# Tuning a nanobody against a nuclear transport factor 2 family protein

Our target is a bacterial protein of the nuclear transport factor 2 family.

Here is its sequence: MNRDTWVRDLFRCVDAKDSDGWLEFLAPDACFRFGNGAVFEGKSAIREAVTGFFASISSLRHELAETWNHPGSVICRGEVTYTRLDGSTLTIPFVNVLKLDGSLIGDYLIYADTSELYSPSTG

And here is our starting nanobody, numbered sequentially along the chain: QVQLQESGGGLVQAGGSLRLSCAVSGILFSPYFMYWYRQAPGKQRELVAIIFPSGTTTYADSAKGRFTISRDNTKNTVYLQMDNLKPEDTAVYYCNAATLVRNYWGQGTQVTVSS

In silico complex, binder last:
């Protein structure tokens, strides 16, 4: 498997907000965690969490800087630009640690500081 | 700002029932996953039940068939109905609200089940 192509295809799905395509990279019992946030287990929970996140922003785009391939894991970093629903943007660095279960992702870990993405009282 | 306020805990005899509530304020409630966790003395916190934004529910094995999680989006409240309680259900029960990037915890409510 060409891991550079695989990582690019993964982020193509994310940047297109293609939840169905993105979920095909994940094992059926995958765990997903964003920073110190909650753990979402299984594709059903992960789909609802990601779909909710995609609905909260206008768009997103990842620019990959480096990818490290190890047995059983892929680590990648770069910058992500979010376009908020009001059209303003936020660009932040990110790291993904993707732990594999065979050819599929078993643990999907995202490290990025999204504290500036939303207003505190936008309810 | 954001507050999760648990209530409904207390002392109950084995075989009895309790209904926990968690009232949520300061956020738009409907897009959140809602969780109940519990932590007994000397033990790690463990998941009890989840209710998804869609209303889909999942349960830990220890809770299946005895506990029911539900939500009322008009009252911004999640519930845990606990039936056929056993002494091993004795714990502090915590409400948790989460989206992909947001995560909030309540302060907990004590449940004590006497034999």
């Amino acid at each position: 498997m060409n891991r550079d192509t695989w990582v690019r295809d993964l982020f193509r799905c994310v940047d297109a907000k293609d939840s169905d395509g993105w979920l095909e990279f994940l094992a059926p019992d995958a765990c997903f965690r964003f920073g110190n946030g909650a753990v979402f287990e299984g594709k059903s929970a992960i789909r609802e969490a990601v779909t909710g996140f995609f609905a909260s922003i206008s768009s997103l785009r990842h620019e990959l800087a480096e990818t490290w391939n190890h047995p059983g894991s892929v680590i990648c970093r770069g910058e992500v630009t979010y376009t908020r629903l009001d059209g303003s943007t936020l660009t932040i660095p990110f790291v993904n640690v993707l732990k594999l279960d065979g050819s599929l992702i078993g643990d999907y870990l995202i490290y990025a500081d999204t504290s500036e993405l939303y207003s505190p009282s936008t309810g | 700002q954001v507050q999760l306020q648990e209530s409904g805990g207390g002392l109950v005899q084995a075989g009895g029932s309790l209904r926990l509530s968690c009232a949520v304020s300061g956020i738009l409630f409907s897009p959140y996953f809602m969780y109940w966790y519990r932590q007994a003395p000397g033990k790690q916190r463990e998941l009890v039940a989840i209710i998804f934004p869609s209303g889909t529910t999942t349960y830990a094995d220890s809770a299946k068939g005895r506990f029911t999680i539900s939500r009322d989006n008009t009252k911004n409240t999640v519930y845990l109905q606990m039936d056929n309680l056993k002494p091993e259900d004795t714990a502090v029960y915590y409400c948790n609200a989460a989206t992909l990037v947001r995560n909030y915890w309540g302060q907990g409510t004590q449940v004590t089940v006497s034999s």

Every structure and binding effect we discuss comes from computation, and none from measurement.

## 1. Thr99Ile and Val101Asn

We begin in the nanobody's CDR3 with two swaps, Thr99Ile and Val101Asn. Thr99 only grazes the target's Phe40, while Val101 rests against its Phe34, Phe53 and Tyr118.

This variant is predicted to associate far less readily than the starting design, which remains our template, the design we build on. No reliable bound arrangement emerges. A polar amide probably sits poorly among aromatic rings, but either swap could be responsible.

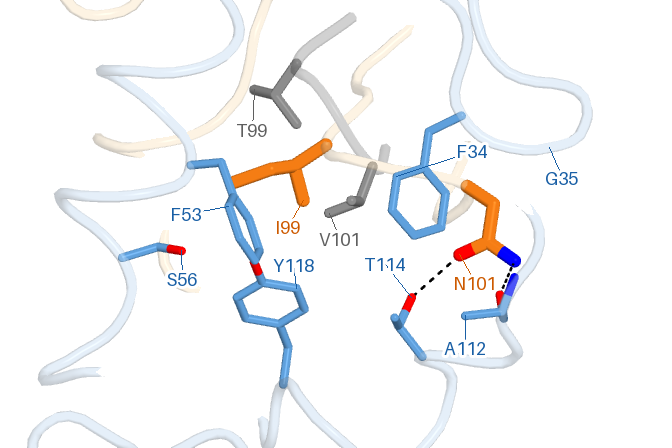
Val101Asn and Thr99Ile near target Phe34, Phe53 and Tyr118, with old side chains gray, new ones orange and target residues blue. Each close-up shows one of several predicted models, with close polar atoms joined by dashes; the description keeps to bonds found in a majority of the models.

## 2. Pro53Ala

Now to CDR2 and Pro53Ala. This proline makes only glancing contact with the target's Glu48.

The computed effect on binding is negative, so we keep the template. Alanine grazes Glu48 too, but contacts shift elsewhere: binder Phe52 leaves target Ser44 and binder Leu100 leaves target Phe34, while new contacts form with the target's Asn36 and Ala38. Proline restricts the backbone, so it may serve to hold the loop in shape.

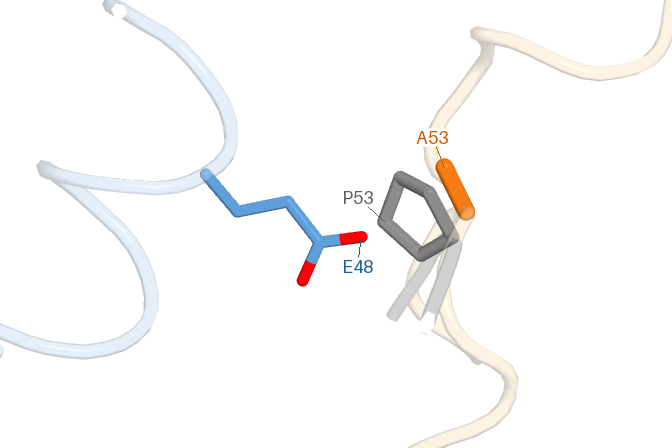
Pro53Ala beside target Glu48.

## 3. Pro53Glu and Leu100Ile

Next we pair Pro53Glu, beside target Glu48, with Leu100Ile in CDR3. Leu100 nestles between a target strand and helix, against Phe32, Phe34, Ala49, Val50 and Phe53.

By prediction, this variant should bind far less avidly than the template, and we leave it behind. There is no trustworthy complex to inspect. The new glutamate might repel Glu48, and isoleucine, branching closer to the backbone, might fit the hydrophobic patch less well.

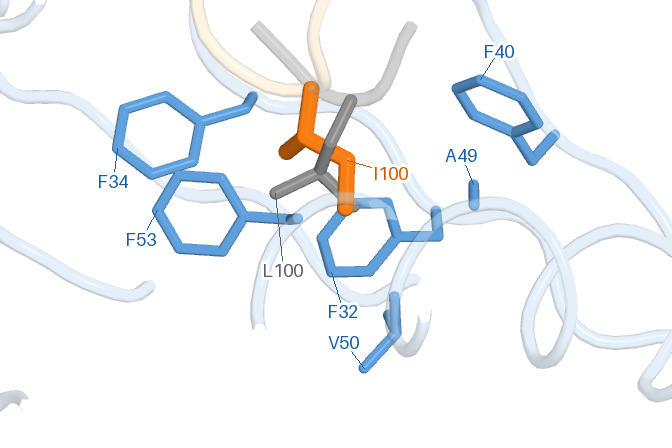
Leu100Ile among target Phe32, Phe34, Ala49, Val50 and Phe53.

## 4. Asn103Glu

Consider Asn103Glu, further along CDR3. The asparagine lies against Gly37 and Ala38 in a target loop.

In silico, affinity declines relative to the template, so asparagine stays. Glutamate only skims those residues. A likely reason is that a carboxylate is costly to pull out of water and, unlike an amide, cannot donate hydrogen bonds to the loop's backbone.

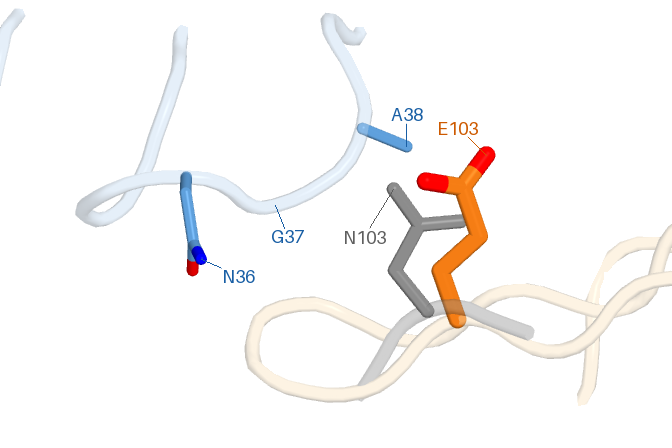
Asn103Glu beside target Asn36, Gly37 and Ala38.

## 5. Phe52Met and Val101Leu

Here we combine Phe52Met in CDR2 with Val101Leu in CDR3. Phe52 leans on the target's Ser44, Ala45 and Glu48, and Val101, you recall, meets its Phe34, Phe53 and Tyr118.

Following these swaps, the modelled complex shows improved binding, and the variant becomes our template. Met52 keeps Ala45 and Glu48 but gives up Ser44. Leu101 keeps the aromatic partners and also reaches target Thr114. The longer side chain plausibly fills that space better, although we cannot separate its contribution from methionine's.

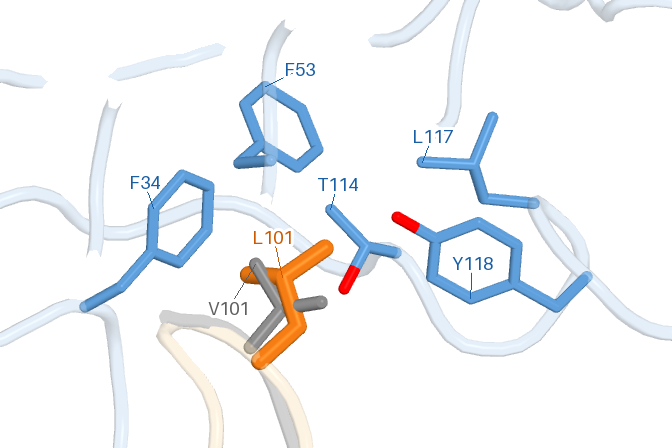
Val101Leu among target Phe34, Phe53, Thr114 and Tyr118.

## 6. Phe29Tyr

What about Phe29Tyr? It adds a hydroxyl to a CDR1 ring that has no lasting contact with the target.

Grafting it onto the template greatly improves the predicted grip, and we carry it forward. Tyr29 now lies against target Tyr118. The binder's Pro31 and Pro53 settle onto target Gly52 and Glu48, respectively, and its Arg102 trades Tyr118 for a hydrogen bond to the backbone of target Thr114. Binder Leu100 loses target Phe34. Tyrosine may suit a partly exposed edge better than phenylalanine, and the benefit seems to involve a resettling of the wider interface.

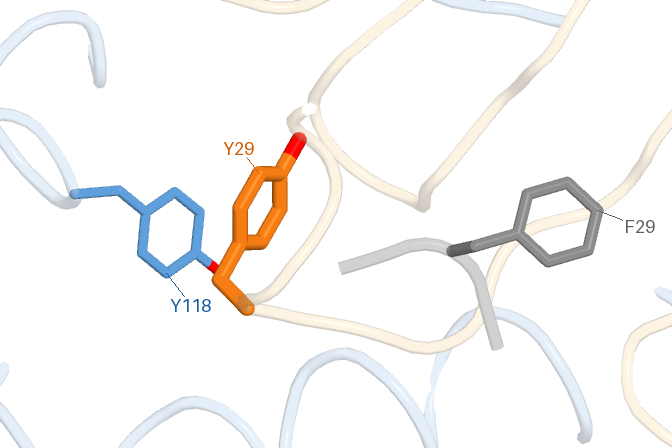
Phe29Tyr beside target Tyr118, with the old binder superimposed on the new pose.

## 7. Arg102Gln and Asn103Ser

Back in CDR3, we take Arg102Gln with Asn103Ser. Arg102 hydrogen bonds to target Thr114, and Asn103 rests on target Gly37 and Ala38.

This variant is expected to associate about as readily as the template, which we retain. Gln102 finds no stable partner, and Ser103 just brushes Ala38. Binder Ser30 also replaces Pro31 against target Gly52. The arginine's hydrogen bonds therefore look dispensable, unless the other changes compensate for them.

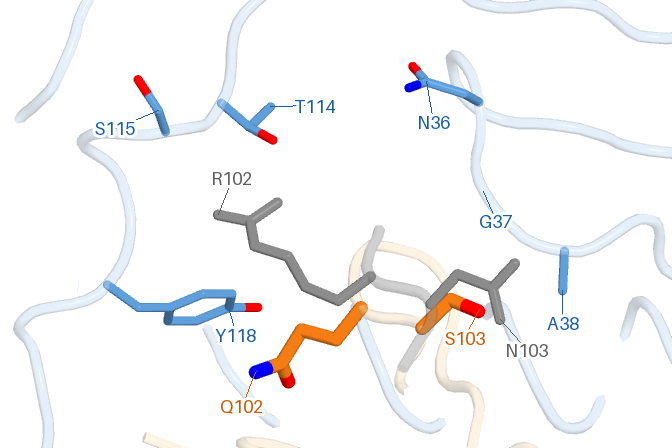
Asn103Ser and Arg102Gln near target Gly37, Ala38, Thr114 and Tyr118.

## 8. Tyr32Phe

Tyr32Phe takes a hydroxyl away from CDR1, at a position with no persistent target contact.

The predicted effect is strongly negative, and the template stands. Phenylalanine makes no lasting contact either, yet the binder's Tyr29 loses target Tyr118, its Pro31 loses target Gly52, and its Arg102 loses the backbone of target Thr114. Perhaps the hydroxyl helps organize CDR1. Notice that a residue can matter without touching the target.

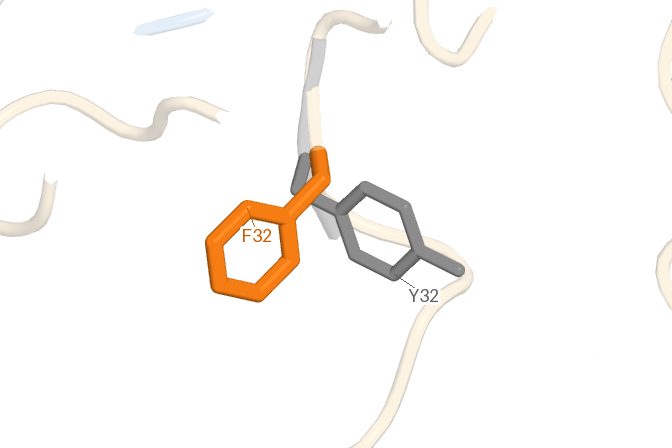
Tyr32Phe, with no target residue near enough to show.

## 9. Phe33Met

Next door is Phe33Met. The binder's ring sits against target Phe40 and the helix residues Ala45, Glu48 and Ala49.

In the model, this variant should bind much less avidly than the template, so phenylalanine stays. Methionine reaches the same partners, and binder Asn103 slips off target Gly37, which hardly explains so large a drop. A flat, rigid ring may simply cover this surface better than a flexible chain.

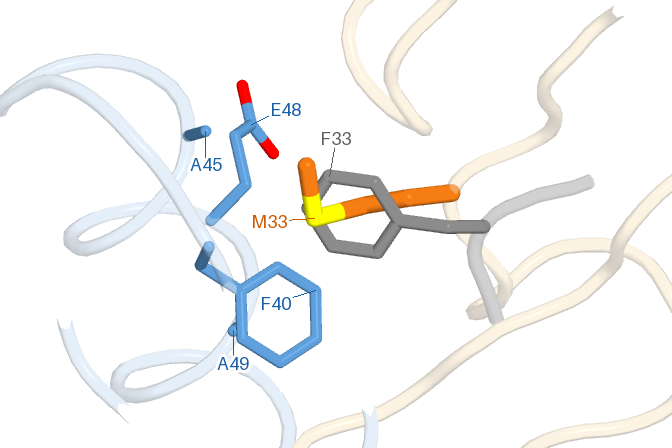
Phe33Met against target Phe40, Ala45, Glu48 and Ala49.

## 10. Tyr35His and Leu101Asp

Now we join Tyr35His in CDR1 to Leu101Asp in CDR3. Tyr35 lightly brushes target Val39 and Phe40, while Leu101 sits among target Phe34, Phe53, Thr114 and Tyr118.

Computed affinity falls steeply relative to the template, and we keep neither swap. His35 has no lasting contact, and binder Tyr29 loses Tyr118. Asp101 retains the aromatic neighbors and even hydrogen bonds to Thr114 and Tyr118. Those bonds probably cannot repay the cost of burying a charge, though histidine may share the blame.

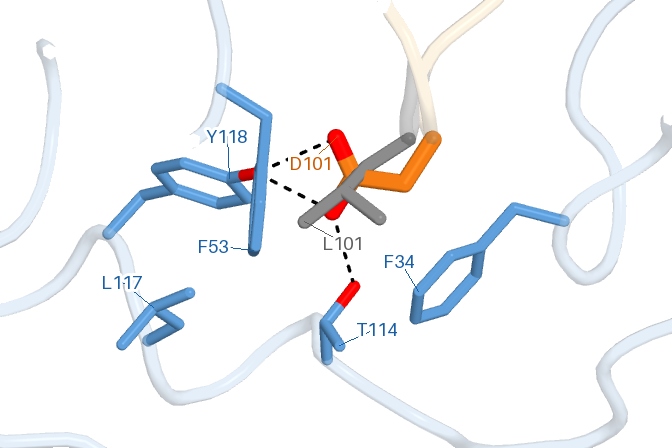
Leu101Asp among target Phe34, Phe53, Thr114 and Tyr118.

## 11. Pro31Ala and Phe33Trp

Pro31Ala and Phe33Trp both lie in CDR1. Pro31 meets Gly52 on the target helix, and Phe33 covers target Phe40, Ala45, Glu48 and Ala49.

Following these swaps, predicted binding is severely impaired, and the template is unchanged. The nanobody cannot be placed with any certainty. Tryptophan may be too bulky for the site, and losing proline may slacken the loop.

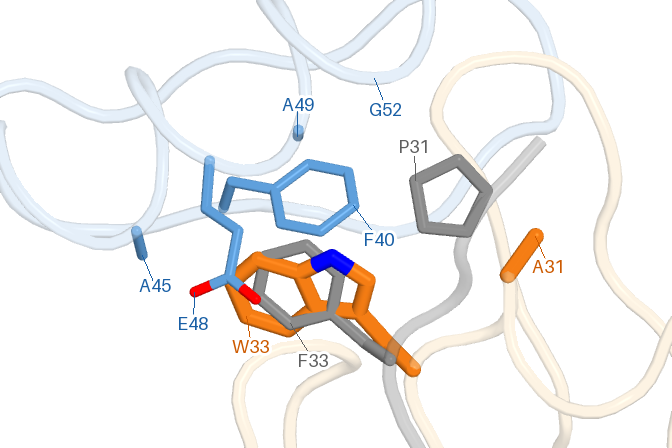
Phe33Trp and Pro31Ala near target Phe40, Ala45, Glu48, Ala49 and Gly52.

## 12. Tyr29Arg and Ser54Tyr

Take Tyr29Arg in CDR1 with Ser54Tyr in CDR2. Tyr29 touches target Tyr118, and Ser54 hydrogen bonds to target Glu48 through both backbone and side chain.

Grafting this pair onto the template loosens its modelled grip, so we set it aside. Arg29 still reaches Tyr118. Tyr54 lies against Glu48 and keeps the backbone bond, but the side-chain bond disappears, and binder Asn103 leaves target Gly37 and Ala38. Serine's short reach may be what positions a hydroxyl for the carboxylate, though either swap could account for the decline.

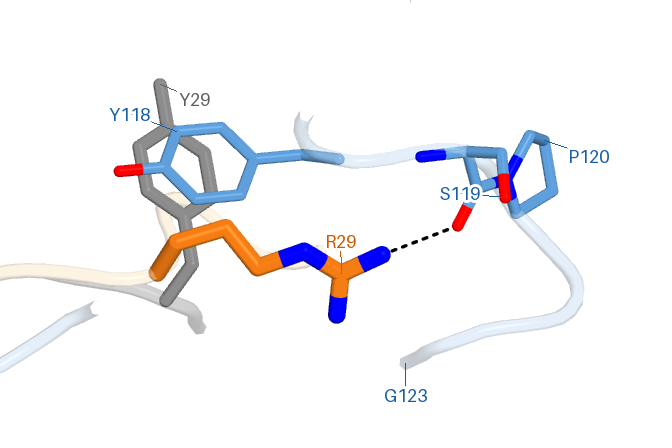
Tyr29Arg near target Tyr118, Ser119 and Pro120.

## 13. Phe33Tyr and Ser54Arg

Phe33Tyr and Ser54Arg both change residues facing target Glu48. Ser54 hydrogen bonds to it, while Phe33 also meets target Phe40, Ala45 and Ala49.

The variant is predicted to associate far less readily than the template, and goes no further. You might expect arginine to pair with glutamate, but no dependable complex emerges to show it. Tyrosine's hydroxyl may crowd a snug, largely nonpolar site, and losing serine may add to the cost.

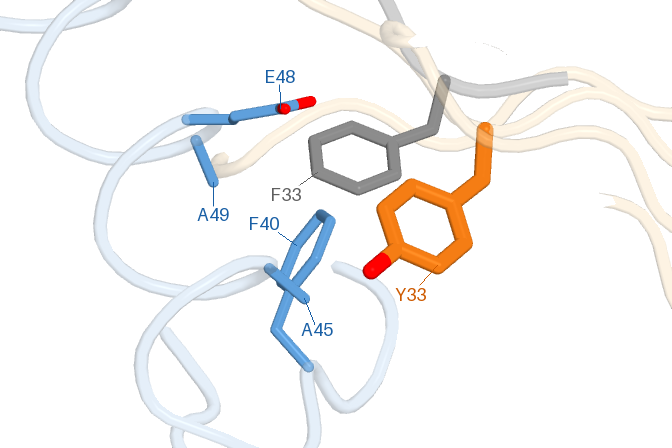
Phe33Tyr against target Phe40, Ala45, Glu48 and Ala49.

## 14. Tyr29Gly and Ser54Leu

With Tyr29Gly and Ser54Leu, we remove the ring that meets target Tyr118 and the hydroxyl that bonds to target Glu48.

The effect on computed binding is negative, so the template holds. Gly29 merely grazes target Ser56. Leu54 rests on Glu48, with only its backbone hydrogen bond surviving. Both losses plausibly matter, but these positions have again changed together, so we cannot weigh them separately.

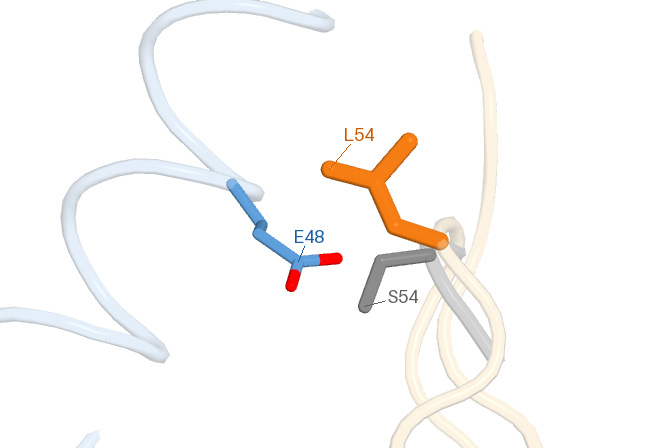
Ser54Leu beside target Glu48.

## 15. Thr99Ile and Arg102Gln

Two familiar CDR3 swaps now meet, Thr99Ile and Arg102Gln. Thr99 skims target Phe40, and Arg102 hydrogen bonds to target Thr114.

This variant is expected to bind far less avidly than the template, and we drop it. Ile99 still only skims Phe40, Gln102 moves to target Tyr118, and binder Asn103 loses target Gly37. Arg102Gln is tolerated alongside Asn103Ser, whereas both variants carrying Thr99Ile fare badly. Suspicion thus falls on isoleucine, though its contacts offer no explanation.

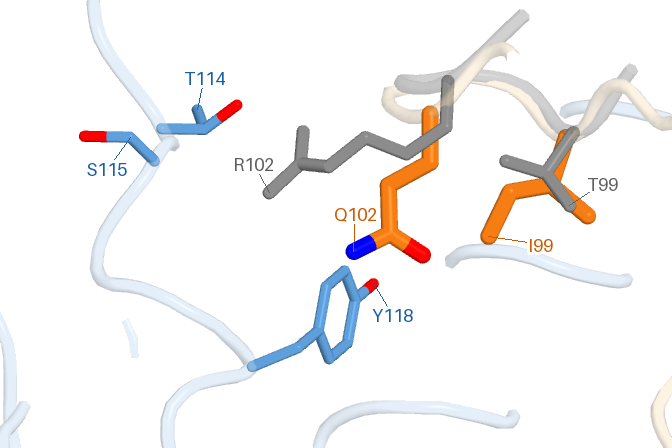
Arg102Gln and Thr99Ile, shown with target Thr114, Ser115 and Tyr118.

## 16. Pro31Ser and Arg102Gly

Next come Pro31Ser in CDR1 and Arg102Gly in CDR3. The proline sits on target Gly52, and the arginine bonds to target Thr114.

In silico, affinity drops below that of the template, which we keep. Ser31 only brushes target Glu48 and Gly52, and Gly102 only brushes target Gly37 and Ala38. Contacts appear elsewhere, including binder Leu28 with target Tyr118, without making up the difference. Both swaps free the backbone, which may make the loops costlier to order on binding.

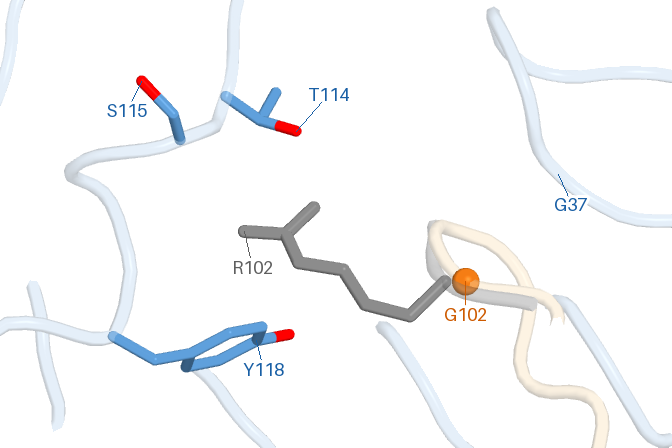
Arg102Gly near target Gly37, Thr114, Ser115 and Tyr118.

## 17. Met34Ala and Asn103Gln

Now consider Met34Ala in CDR1 with Asn103Gln in CDR3. Met34 has no sustained target contact, and Asn103 lies against target Gly37 and Ala38.

Following these swaps, the complex shows improved predicted binding, and both enter the template. Ala34 likewise stays off the target. Gln103 keeps asparagine's contacts and adds hydrogen bonds to the backbone of target Asn36 and Gly37. Its extra methylene probably brings a neutral amide within reach, offering the donor that glutamate lacks. Still, alanine may contribute indirectly.

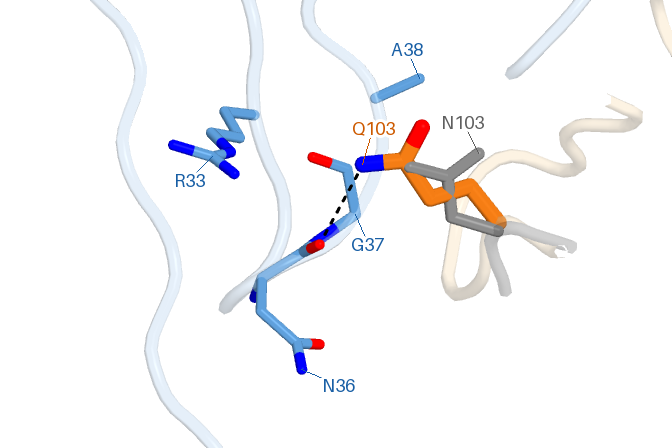
Asn103Gln beside target Arg33, Asn36, Gly37 and Ala38.

## What this target wants from a binder

Our best design carries Phe29Tyr, Met34Ala, Phe52Met, Val101Leu and Asn103Gln. It is predicted to bind far better than the start, with a confidently modelled interface.

Here is its sequence: QVQLQESGGGLVQAGGSLRLSCAVSGILYSPYFAYWYRQAPGKQRELVAIIMPSGTTTYADSAKGRFTISRDNTKNTVYLQMDNLKPEDTAVYYCNAATLLRQYWGQGTQVTVSS

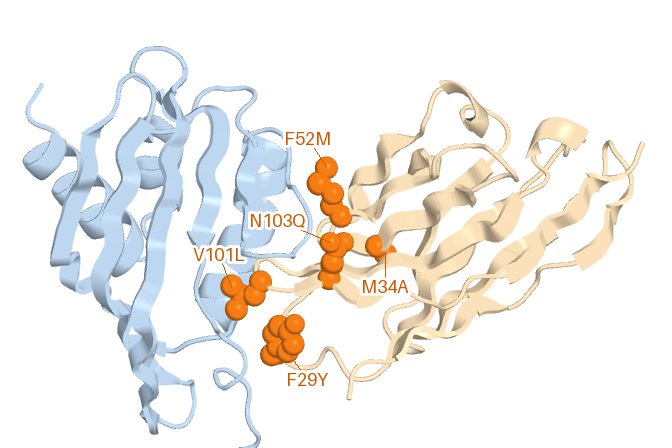
The whole final complex, with the target pale blue, the binder pale orange and side chains that differ from the start as orange spheres.

So what do the predictions favor? At the center, they favor well-fitted hydrophobic side chains. The binder's Phe33 covers target Phe40 and the neighboring helix, with binder Met52 alongside. Its Leu100 and Leu101 occupy the patch formed by target Phe32, Phe34, Phe53 and Tyr118.

Around that center, they favor tyrosine at binder position 29 against target Tyr118, the clearest single gain. They also favor a small hydroxyl at binder position 54 for target Glu48, and a long neutral amide at 103 for the backbone of target Asn36 and Gly37, though that evidence comes from paired swaps. The binder's Pro31, Tyr32 and Pro53 appear worth keeping, probably for loop shape. Its Arg102 bonds to target Thr114 but seems more negotiable.

The predictions argue against acidic residues at binder positions 101 and 103, isoleucine at 99, and methionine, tryptophan or tyrosine at 33, with the caveat that several of these appear only in pairs. Against this target, they reward a close nonpolar fit in the middle, hydrogen bonds at the rim, and loops that seem able to hold both in place.